# Antibody Fv design against ribosomal RNA small subunit methyltransferase H

The target was ribosomal RNA small subunit methyltransferase H from Actinomycetes, and the sequence used may represent one domain of it. The site lay across several β-strands and their neighbouring loops and helices, mixing hydrophobic and charged side chains.

Target sequence: MGILERTLPRALDSLRVGGRLVVESYQSLEDRIVKRTLAQGLKDTAPPGLPVVPEANRARLRALVKGALKADPTEVAQNPRSQSVRLRAVELVAPWSQS

Starting Fv: VH: QVQLVQSGAEVKKPGASVKVSCKASGYTLINDRTSWVRQAPGQGLEWMGWISAKDGKTNYAQKLQGRVTMTTDTSTSTAYMELRSLRSDDTAVYYCARIDRFINLGEDLWGRGTLVTVSS VL: DIQMTQSPSSVSASVGDRVTITCRASQGISYRLAWYQQKPGKAPKLLIYAIEILQSGVPSRFSGSGSGTDFTLTISSLQPEDFATYYCQQLNNYPYTFGGGTKVEIK

A model of the two together, with the target as the first chain:
């Protein structure tokens, strides 16, 4: 799990602006890490109330699906291990790591 | 700018082999999978398999197992598909396509196709 | 192998029509479903992946939906450049099979 915490930001750094990343998680712990990492980029990081959000603080990602896509109930009934399968998808709208 | 450039059309006799090349331009082949898909005249698309340039792993459609070999040459950014023991029903346009490592849920870039005609 | 059954095999439609194409998998394929457009003499072009995600540059009149085994591609207002053959593909189990195709023709 520590590997995912390190490799996911590196994957985001490898994308060009306009590039997209789809992450599939097969365990709830993996999904929590993915969700947390992506959340860092989905919102502006500037203090509230600024008249203009600095470029360094603007959101780096745009979500391509609402929340996560999940395994279909029929698939879960046939293969219970798929119960924790999650897909999250984002587009890079500004460089992940500045400078 | 990013494109896959395939080798030219080929005419072969039954029993021969064909090797189609697919050169990646404007991106690094090493990080993606290359799929091969064929389409017989007037027919639909048939998935043949993929190769990962990173580690040489392959996955072939079972019906082609034993007759197909996919390879890559990373120094030239070129993928190859060789089909042996050709039959007339192997006549088709053969496409190479990329599976983007960051998405991995579809072939997002396609070559123009290579017509292979197998006739006596 | 997972069989992908598309319907209809062809549809005749006018510019501005809403066109719906369906694809049924012989077993569950989760969200691992893509749609392609192919014009005569050209390679296929990816339209949609993961059921509903539009590939970059694909017009918003294209949409995808479905779950499990039943999936739909919708063109909300058909344009002249949309006359083509459409294929679904599952990417859940090897071999990554395609549907038989749906040809959309001008009426």

All complex structures were predictions, and effects on binding were computed from their interfaces rather than measured. Binder residues are marked heavy or light and numbered sequentially along each chain, not by an antibody scheme.

At the start, heavy Ile103 rested on target Val22 and heavy Leu105 on target Leu87. Light Tyr31 and Arg32 engaged target Glu24, while light Tyr49 and the backbone of light Leu54 hydrogen-bonded to target Arg20. Each variant was built from, and compared with, the best design so far, called the reference.

## Light CDR2 and the target's loops

Variant 1 combined light I51A and E52K. Light Ile51 had no stable target contact, and light Glu52 only grazed target Val65 and Leu69. The variant was predicted to bind more tightly and became the reference. Light Ala51 stayed out of contact, while light Lys52 lay against target Leu69. Lysine's longer aliphatic stem may suit that leucine, though neither replacement was tested alone.

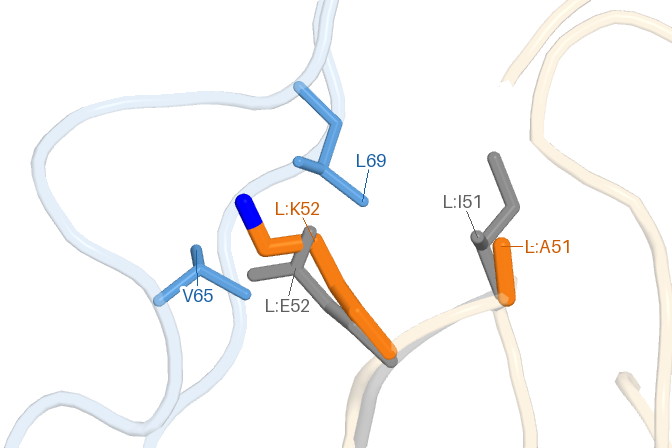
Light E52K and I51A with target Val65 and Leu69, showing old side chains in gray, new ones in orange and target residues in blue. Only one of the repeated predictions is pictured each time, with dashes for its possible hydrogen bonds; some don't hold up in repeat predictions, and the text doesn't count them.

Variant 2 made light Q55W, where the glutamine had brushed target Arg20. Predicted binding was weaker, so the glutamine stayed. Tryptophan made no more contact with the arginine than its predecessor, and probably added bulk without a useful partner.

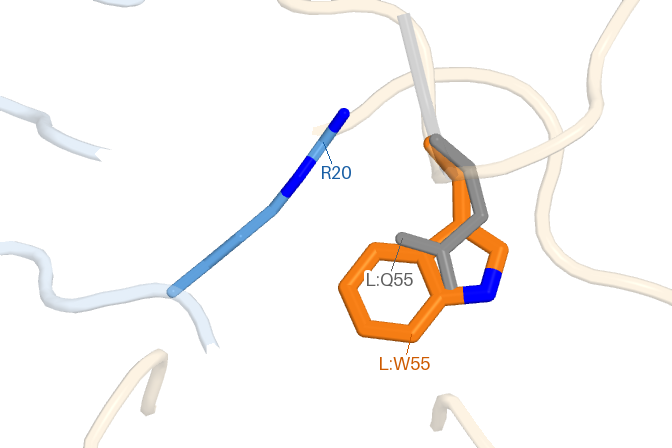
Light Q55W beside target Arg20.

## Light-chain contacts around target Leu69 and Arg20

Variant 3 introduced light Y31F in CDR1. The tyrosine had hydrogen-bonded to target Glu24 and pressed against it and target Leu69, Lys70 and Leu87. This design was predicted to bind more tightly and was carried forward. Light Phe31 gave up target Glu24, kept the other three partners and added target Val85. Light Ser30 now hydrogen-bonded to target Glu24, light Ala50 reached target Leu87, and light Lys52 formed a salt bridge with target Asp72, although light Ile53 left target Leu64. A nonpolar ring apparently suited this largely aliphatic patch, with the serine satisfying the glutamate instead.

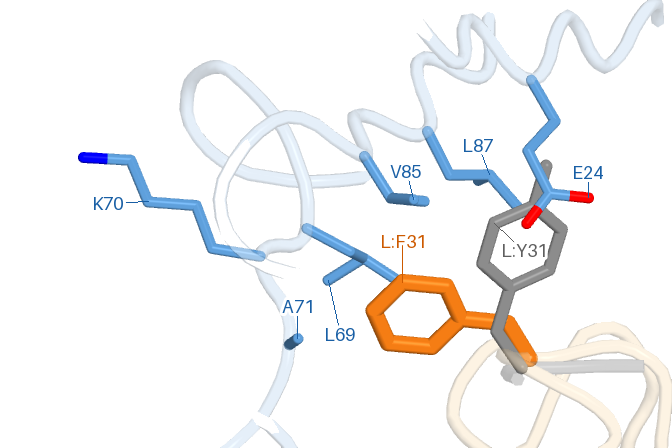
Light Y31F among target Glu24, Leu69, Lys70, Val85 and Leu87, with the old binder laid onto the new pose.

Variant 4 carried heavy E107A with light F31Y and N92L. Only light Phe31, on the patch around target Leu69, had made steady contact. The combination was predicted to bind more weakly and was dropped. Light Leu92 touched target Glu75, and light Tyr31 regained the hydrogen bond to target Glu24 but lost target Val85. Light Ser30 switched from target Glu24 to Ala71 and Asp72. Undoing the previous replacement is a plausible cause, but the other two may have contributed.

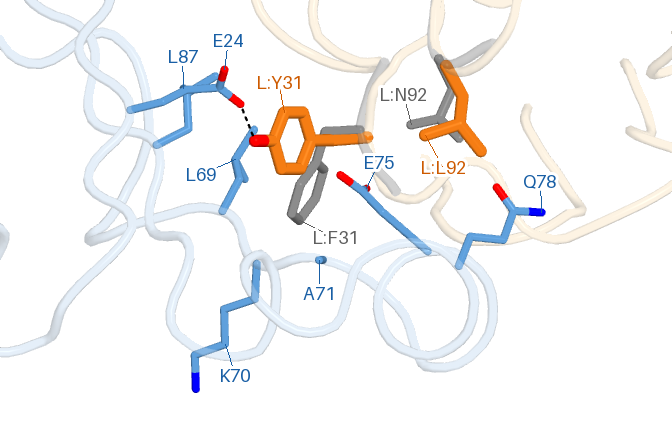
Light F31Y and N92L with target Glu24, Leu69, Lys70, Glu75 and Leu87, the old binder overlaid on the new pose.

Variant 5 brought together heavy G106T, light Q55E and light N92L. Light Gln55 had been at the fringe of target Arg20, and the other two residues had no lasting contacts. Tighter binding was predicted, and all three replacements entered the reference. Heavy Thr106 and light Leu92 made no steady contact, but light Glu55 and heavy Asp100 both formed salt bridges with target Arg20. That arginine lost its hydrogen bonds to light Tyr49 and Leu54, lying against the tyrosine instead. Light Ala50 left target Leu87, and heavy Arg98 came near the like-charged target Arg16. Charge pairing probably outweighed these costs, which would fit the result with tryptophan at light 55, although Q55E was never isolated.

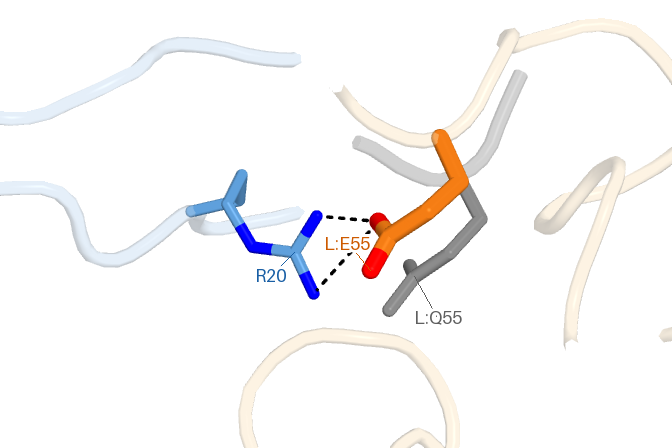
Light Q55E beside target Arg20.

Variant 6 paired light F31Y with light Y49K. Light Phe31 had covered target Leu69, Lys70, Val85 and Leu87, and the framework residue light Tyr49 had lain on target Arg20 and Val22. The pair was predicted to bind far more weakly and was not kept. Light Lys49 retained both partners and hydrogen-bonded to the backbone of target Arg20, as light Tyr31 did to that of target Lys70. However, the pose shifted, separating heavy Asp100 from target Arg20 and heavy Phe102 from target Ser14. A positive charge beside the arginine may have compounded the cost of restoring tyrosine at light 31.

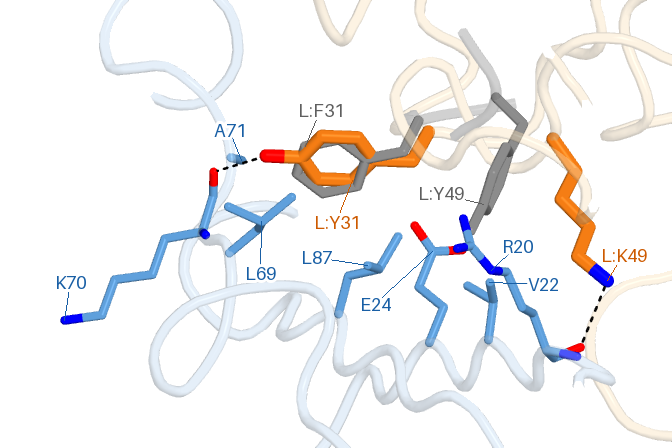
Light F31Y and Y49K with target Arg20, Val22, Glu24, Leu69, Lys70 and Leu87.

## Heavy CDR3 between the target's helix and strand

Variant 7 made heavy N104Y, at an asparagine that just reached target Val22. Predicted binding was essentially unchanged, and the reference stood. The tyrosine contacted target Val22 and Leu87 and hydrogen-bonded to target Glu24, but heavy Ile103 and light Ala50 both lost target Val22. The new contacts seem to have been traded for existing ones.

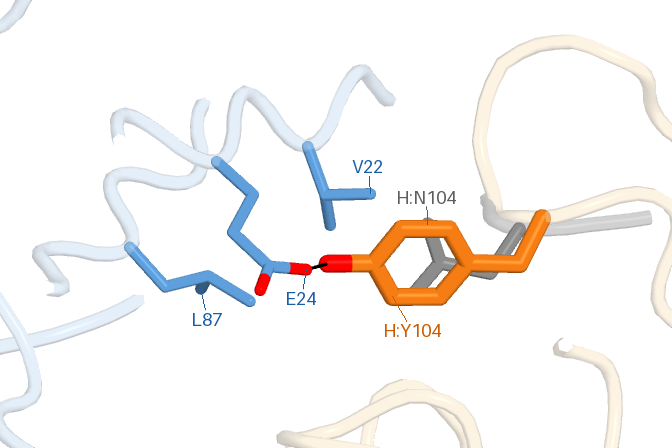
Heavy N104Y with target Val22, Glu24 and Leu87.

Variant 8 tested heavy F102I. The phenylalanine had nestled among target Ala11, Ser14, Leu15 and Leu21, with a backbone-to-backbone hydrogen bond to target Val22. With isoleucine, the Fv was predicted to bind much more weakly, and the replacement was discarded. Heavy Ile102 kept the first three partners but lost target Leu21 and the backbone bond, while heavy Ile103 came off target Arg20. The ring probably seated the loop against the target strand in a way the shorter, branched side chain could not.

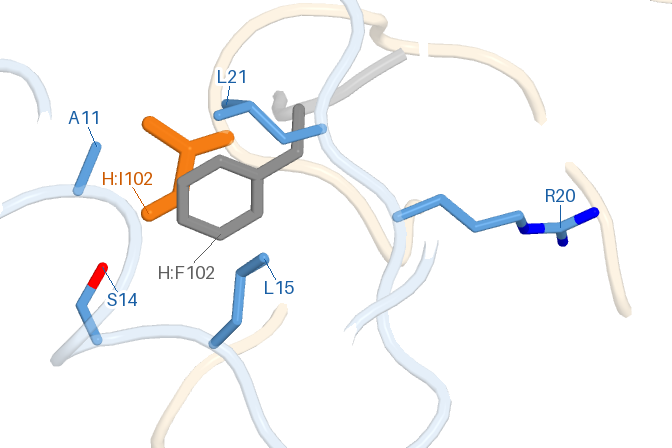
Heavy F102I with target Ala11, Ser14, Leu15, Arg20 and Leu21.

Variant 9 changed both flanking residues, through heavy R101N and I103W. Heavy Arg101 had skimmed target Ser14, and heavy Ile103 had rested on target Arg20 and Val22. Modelled binding weakened, so neither was retained. Heavy Asn101 contacted target Arg20 and hydrogen-bonded to its backbone, and heavy Trp103 reached target Leu8, Leu21 and Val23. Between them, heavy Phe102 lost target Leu15, Leu21 and its backbone bond, suggesting that its new neighbours had partly unseated it.

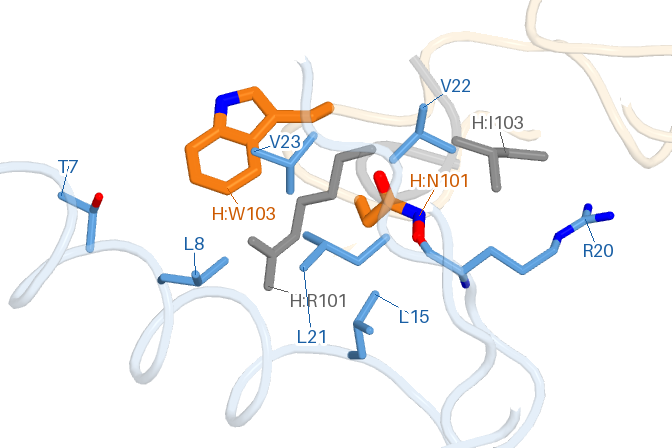
Heavy I103W and R101N with target Leu8, Arg20, Leu21, Val22 and Val23, the old binder overlaid on the new pose.

Variant 10, heavy F102V, again replaced the ring lying between the target's helix and its Leu21. It was predicted to bind far more weakly and was set aside. Valine managed only a glancing contact with target Ser14, and new salt bridges from heavy Asp32 and Asp100 to target Arg16 did not compensate. As with isoleucine, hydrophobicity seemed insufficient without the reach and shape of the ring.

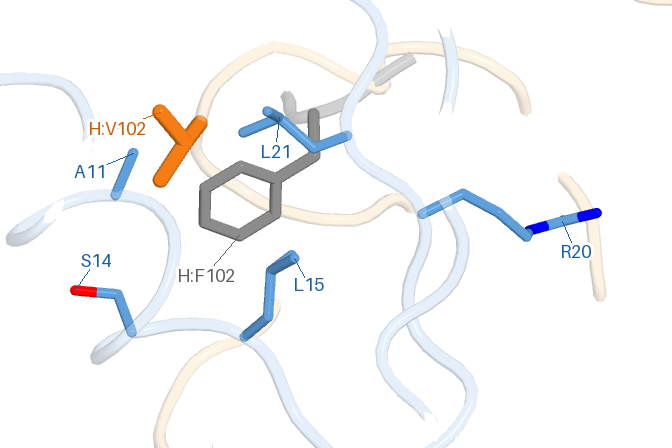
Heavy F102V with target Ala11, Ser14, Leu15, Arg20 and Leu21.

## Both chains along target Arg20, Val22 and Glu24

Variant 11 combined heavy R98Y, heavy I103Q and light R32Y. Heavy Arg98 had sat near target Arg16, heavy Ile103 had touched target Arg20 and Val22, and light Arg32 had formed a salt bridge with target Glu24. Predicted binding fell sharply, leaving the reference in place. The Fv could not be positioned reliably, so no new contacts could be assigned. Losing a salt bridge and a hydrophobic contact may have outweighed any relief of charge repulsion.

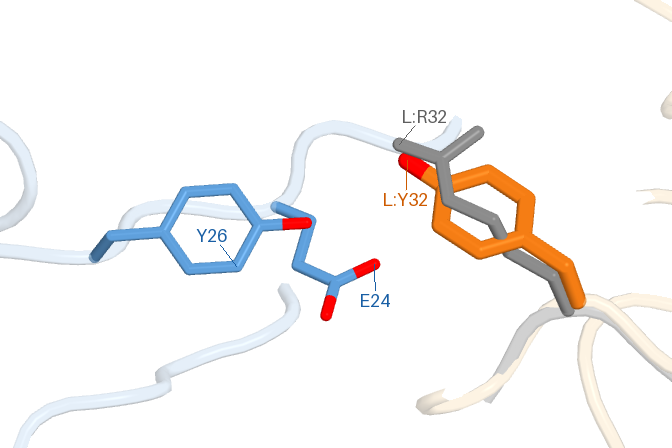
Light R32Y with target Glu24 and Tyr26, the variant laid onto the earlier design's pose.

Variant 12 made heavy N104T, where the asparagine had marginal contact with target Val22. This variant was predicted to bind much more weakly and was rejected. Threonine settled against target Val22, light Ala50 lost that residue, and light Arg32 gained a hydrogen bond to target Tyr26. These small changes do not explain so large an effect, especially as tyrosine had been tolerated here.

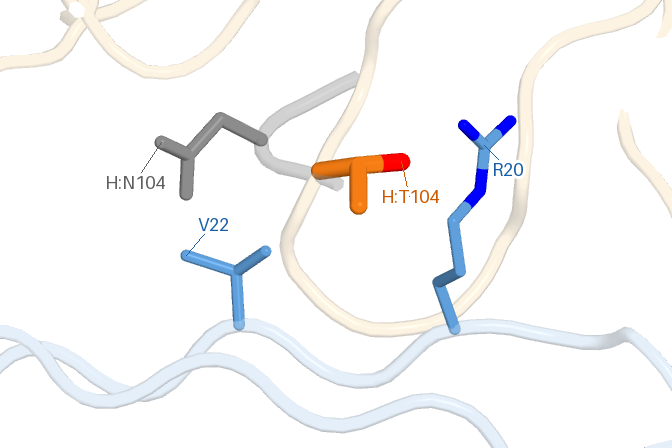
Heavy N104T with target Arg20 and Val22.

Variant 13 contained heavy D108Y, light F31L and light Y49P. Heavy Asp108 had made a salt bridge with target Arg20, light Phe31 had covered the patch around target Leu69, and light Tyr49 had lain on target Arg20 and Val22. Far weaker binding was predicted, and none was kept. No dependable arrangement of the complex emerged. Three contact points changed at once, and proline may also have distorted the framework, so the cause could not be narrowed down.

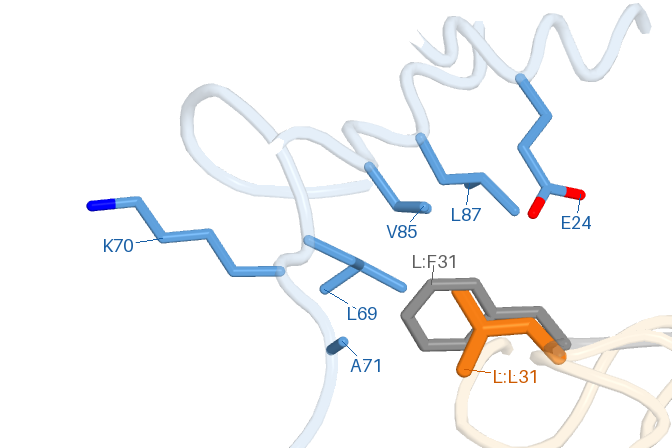
Light F31L with target Glu24, Leu69, Lys70, Val85 and Leu87, the variant laid onto the earlier design's pose.

Variant 14 joined heavy I103W and N104R. The isoleucine had contacted target Arg20 and Val22, and the asparagine had grazed the latter. The design was predicted to bind much more weakly and went no further. Heavy Trp103 spread over target Leu8, Leu21, Val22 and Val23, while heavy Arg104 found no stable partner. Heavy Phe102 lost target Leu15, as in variant 9, hinting that an adjacent tryptophan disturbed it, though the arginine's share remained unknown.

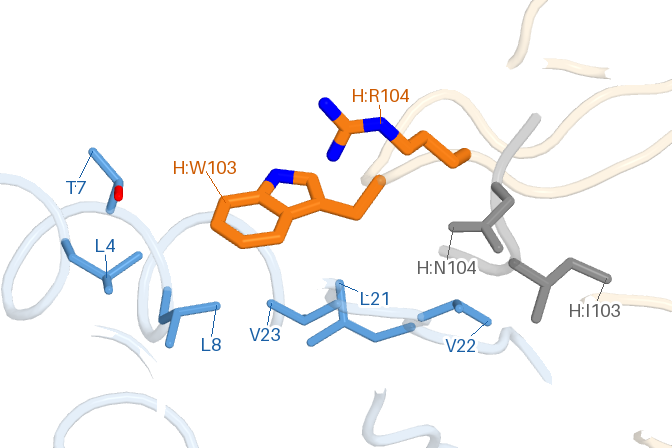
Heavy I103W and N104R with target Leu8, Leu21, Val22 and Val23, the old binder overlaid on the new pose.

Variant 15 made light R32Y alone, replacing the salt-bridge partner of target Glu24. Binding was predicted to be far weaker, and the arginine stayed. Tyrosine touched and hydrogen-bonded to the glutamate, but the pose moved. Light Ser30 lost target Glu24, and heavy Asp100 lost target Arg20. A neutral hydrogen bond apparently could not substitute for the charge pair, which may also account for part of the result of variant 11.

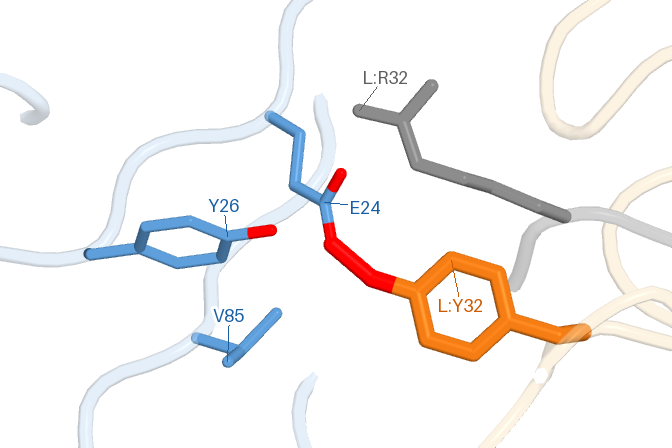
Light R32Y with target Glu24, Tyr26 and Val85.

Variant 16 paired heavy D108G with light Y49F. The aspartate had formed a salt bridge with target Arg20, and the tyrosine had touched target Arg20 and Val22. The pair was predicted to bind far more weakly and was dropped. Heavy Gly108 made no steady contact, and light Phe49 kept only target Val22. Taking two partners from the target arginine is a likely reason, although glycine may also have loosened the loop.

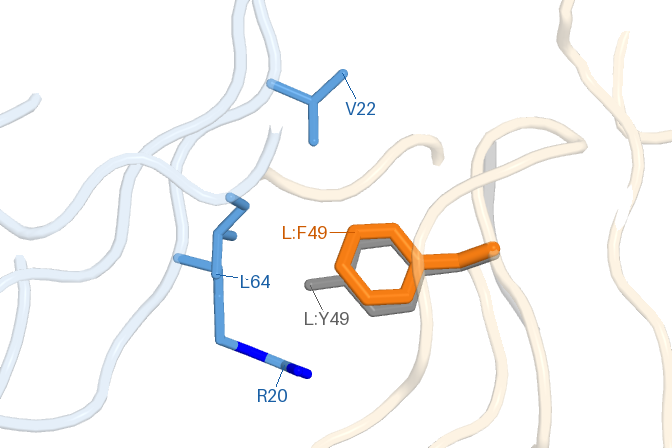
Light Y49F with target Arg20, Val22 and Leu64.

Variant 17, light Y49W, enlarged the ring that sat on target Arg20 and Val22. Much weaker binding was predicted, so tyrosine was retained. Tryptophan kept both contacts and added target Leu64 and Ala89, but heavy Ile103 and light Ala50 lost target Val22. The larger ring may have crowded its neighbours off the strand.

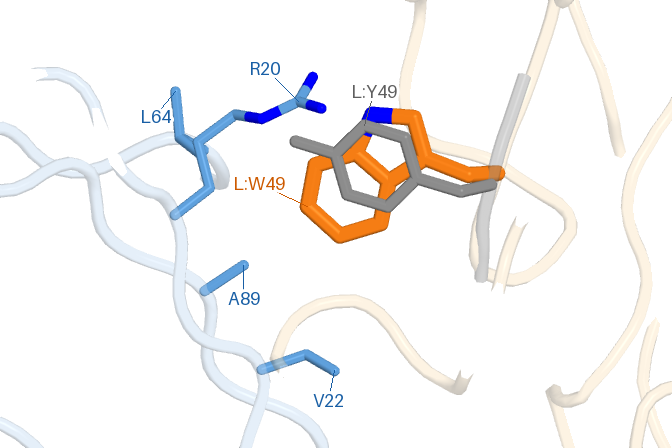
Light Y49W with target Arg20, Val22, Leu64 and Ala89.

## The whole interface

The best design was variant 5, which was predicted to bind far more tightly than the start and had a confidently modelled interface. It carried heavy G106T and light Y31F, I51A, E52K, Q55E and N92L.

Final Fv: VH: QVQLVQSGAEVKKPGASVKVSCKASGYTLINDRTSWVRQAPGQGLEWMGWISAKDGKTNYAQKLQGRVTMTTDTSTSTAYMELRSLRSDDTAVYYCARIDRFINLTEDLWGRGTLVTVSS VL: DIQMTQSPSSVSASVGDRVTITCRASQGISFRLAWYQQKPGKAPKLLIYAAKILESGVPSRFSGSGSGTDFTLTISSLQPEDFATYYCQQLLNYPYTFGGGTKVEIK

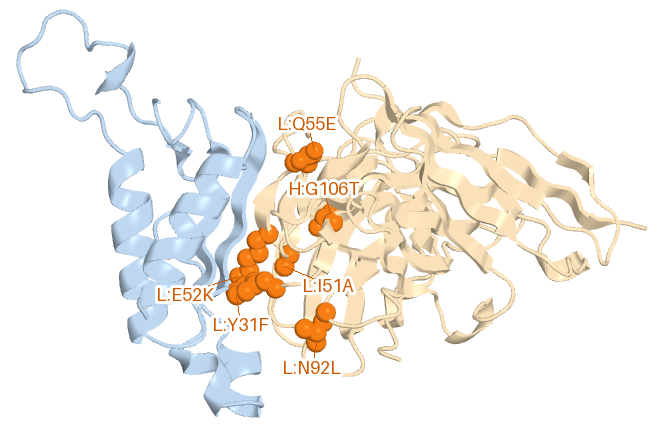
The final complex, with the target in pale blue, the binder in pale orange and side chains that differ from the start as orange spheres.

The predictions favored two phenylalanine anchors. Heavy Phe102 lay among target Ala11, Ser14, Leu15 and Leu21, its backbone bonded to target Val22, and light Phe31 covered target Leu69, Lys70, Val85 and Leu87. They also favored complementary charges: acidic heavy Asp100, heavy Asp108 and light Glu55 around target Arg20, basic light Arg32 at target Glu24, and light Lys52 at target Asp72. Heavy Ile103, light Tyr49 and light Ala50 shared the nonpolar surface of target Val22. Single replacements directly supported the choices at heavy 102 and light 31, 32 and 49, while the other preferences rested on combined replacements or modelled contacts.

The predictions disfavored smaller branched residues at heavy 102, threonine at heavy 104, tyrosine at light 31 or 32, and tryptophan at light 49 or 55, along with both combinations containing tryptophan at heavy 103. Extra contacts from a bulkier residue brought no predicted gain when neighbours lost theirs. The favored designs kept both anchors seated and target Arg20 and Glu24 paired with opposite charges.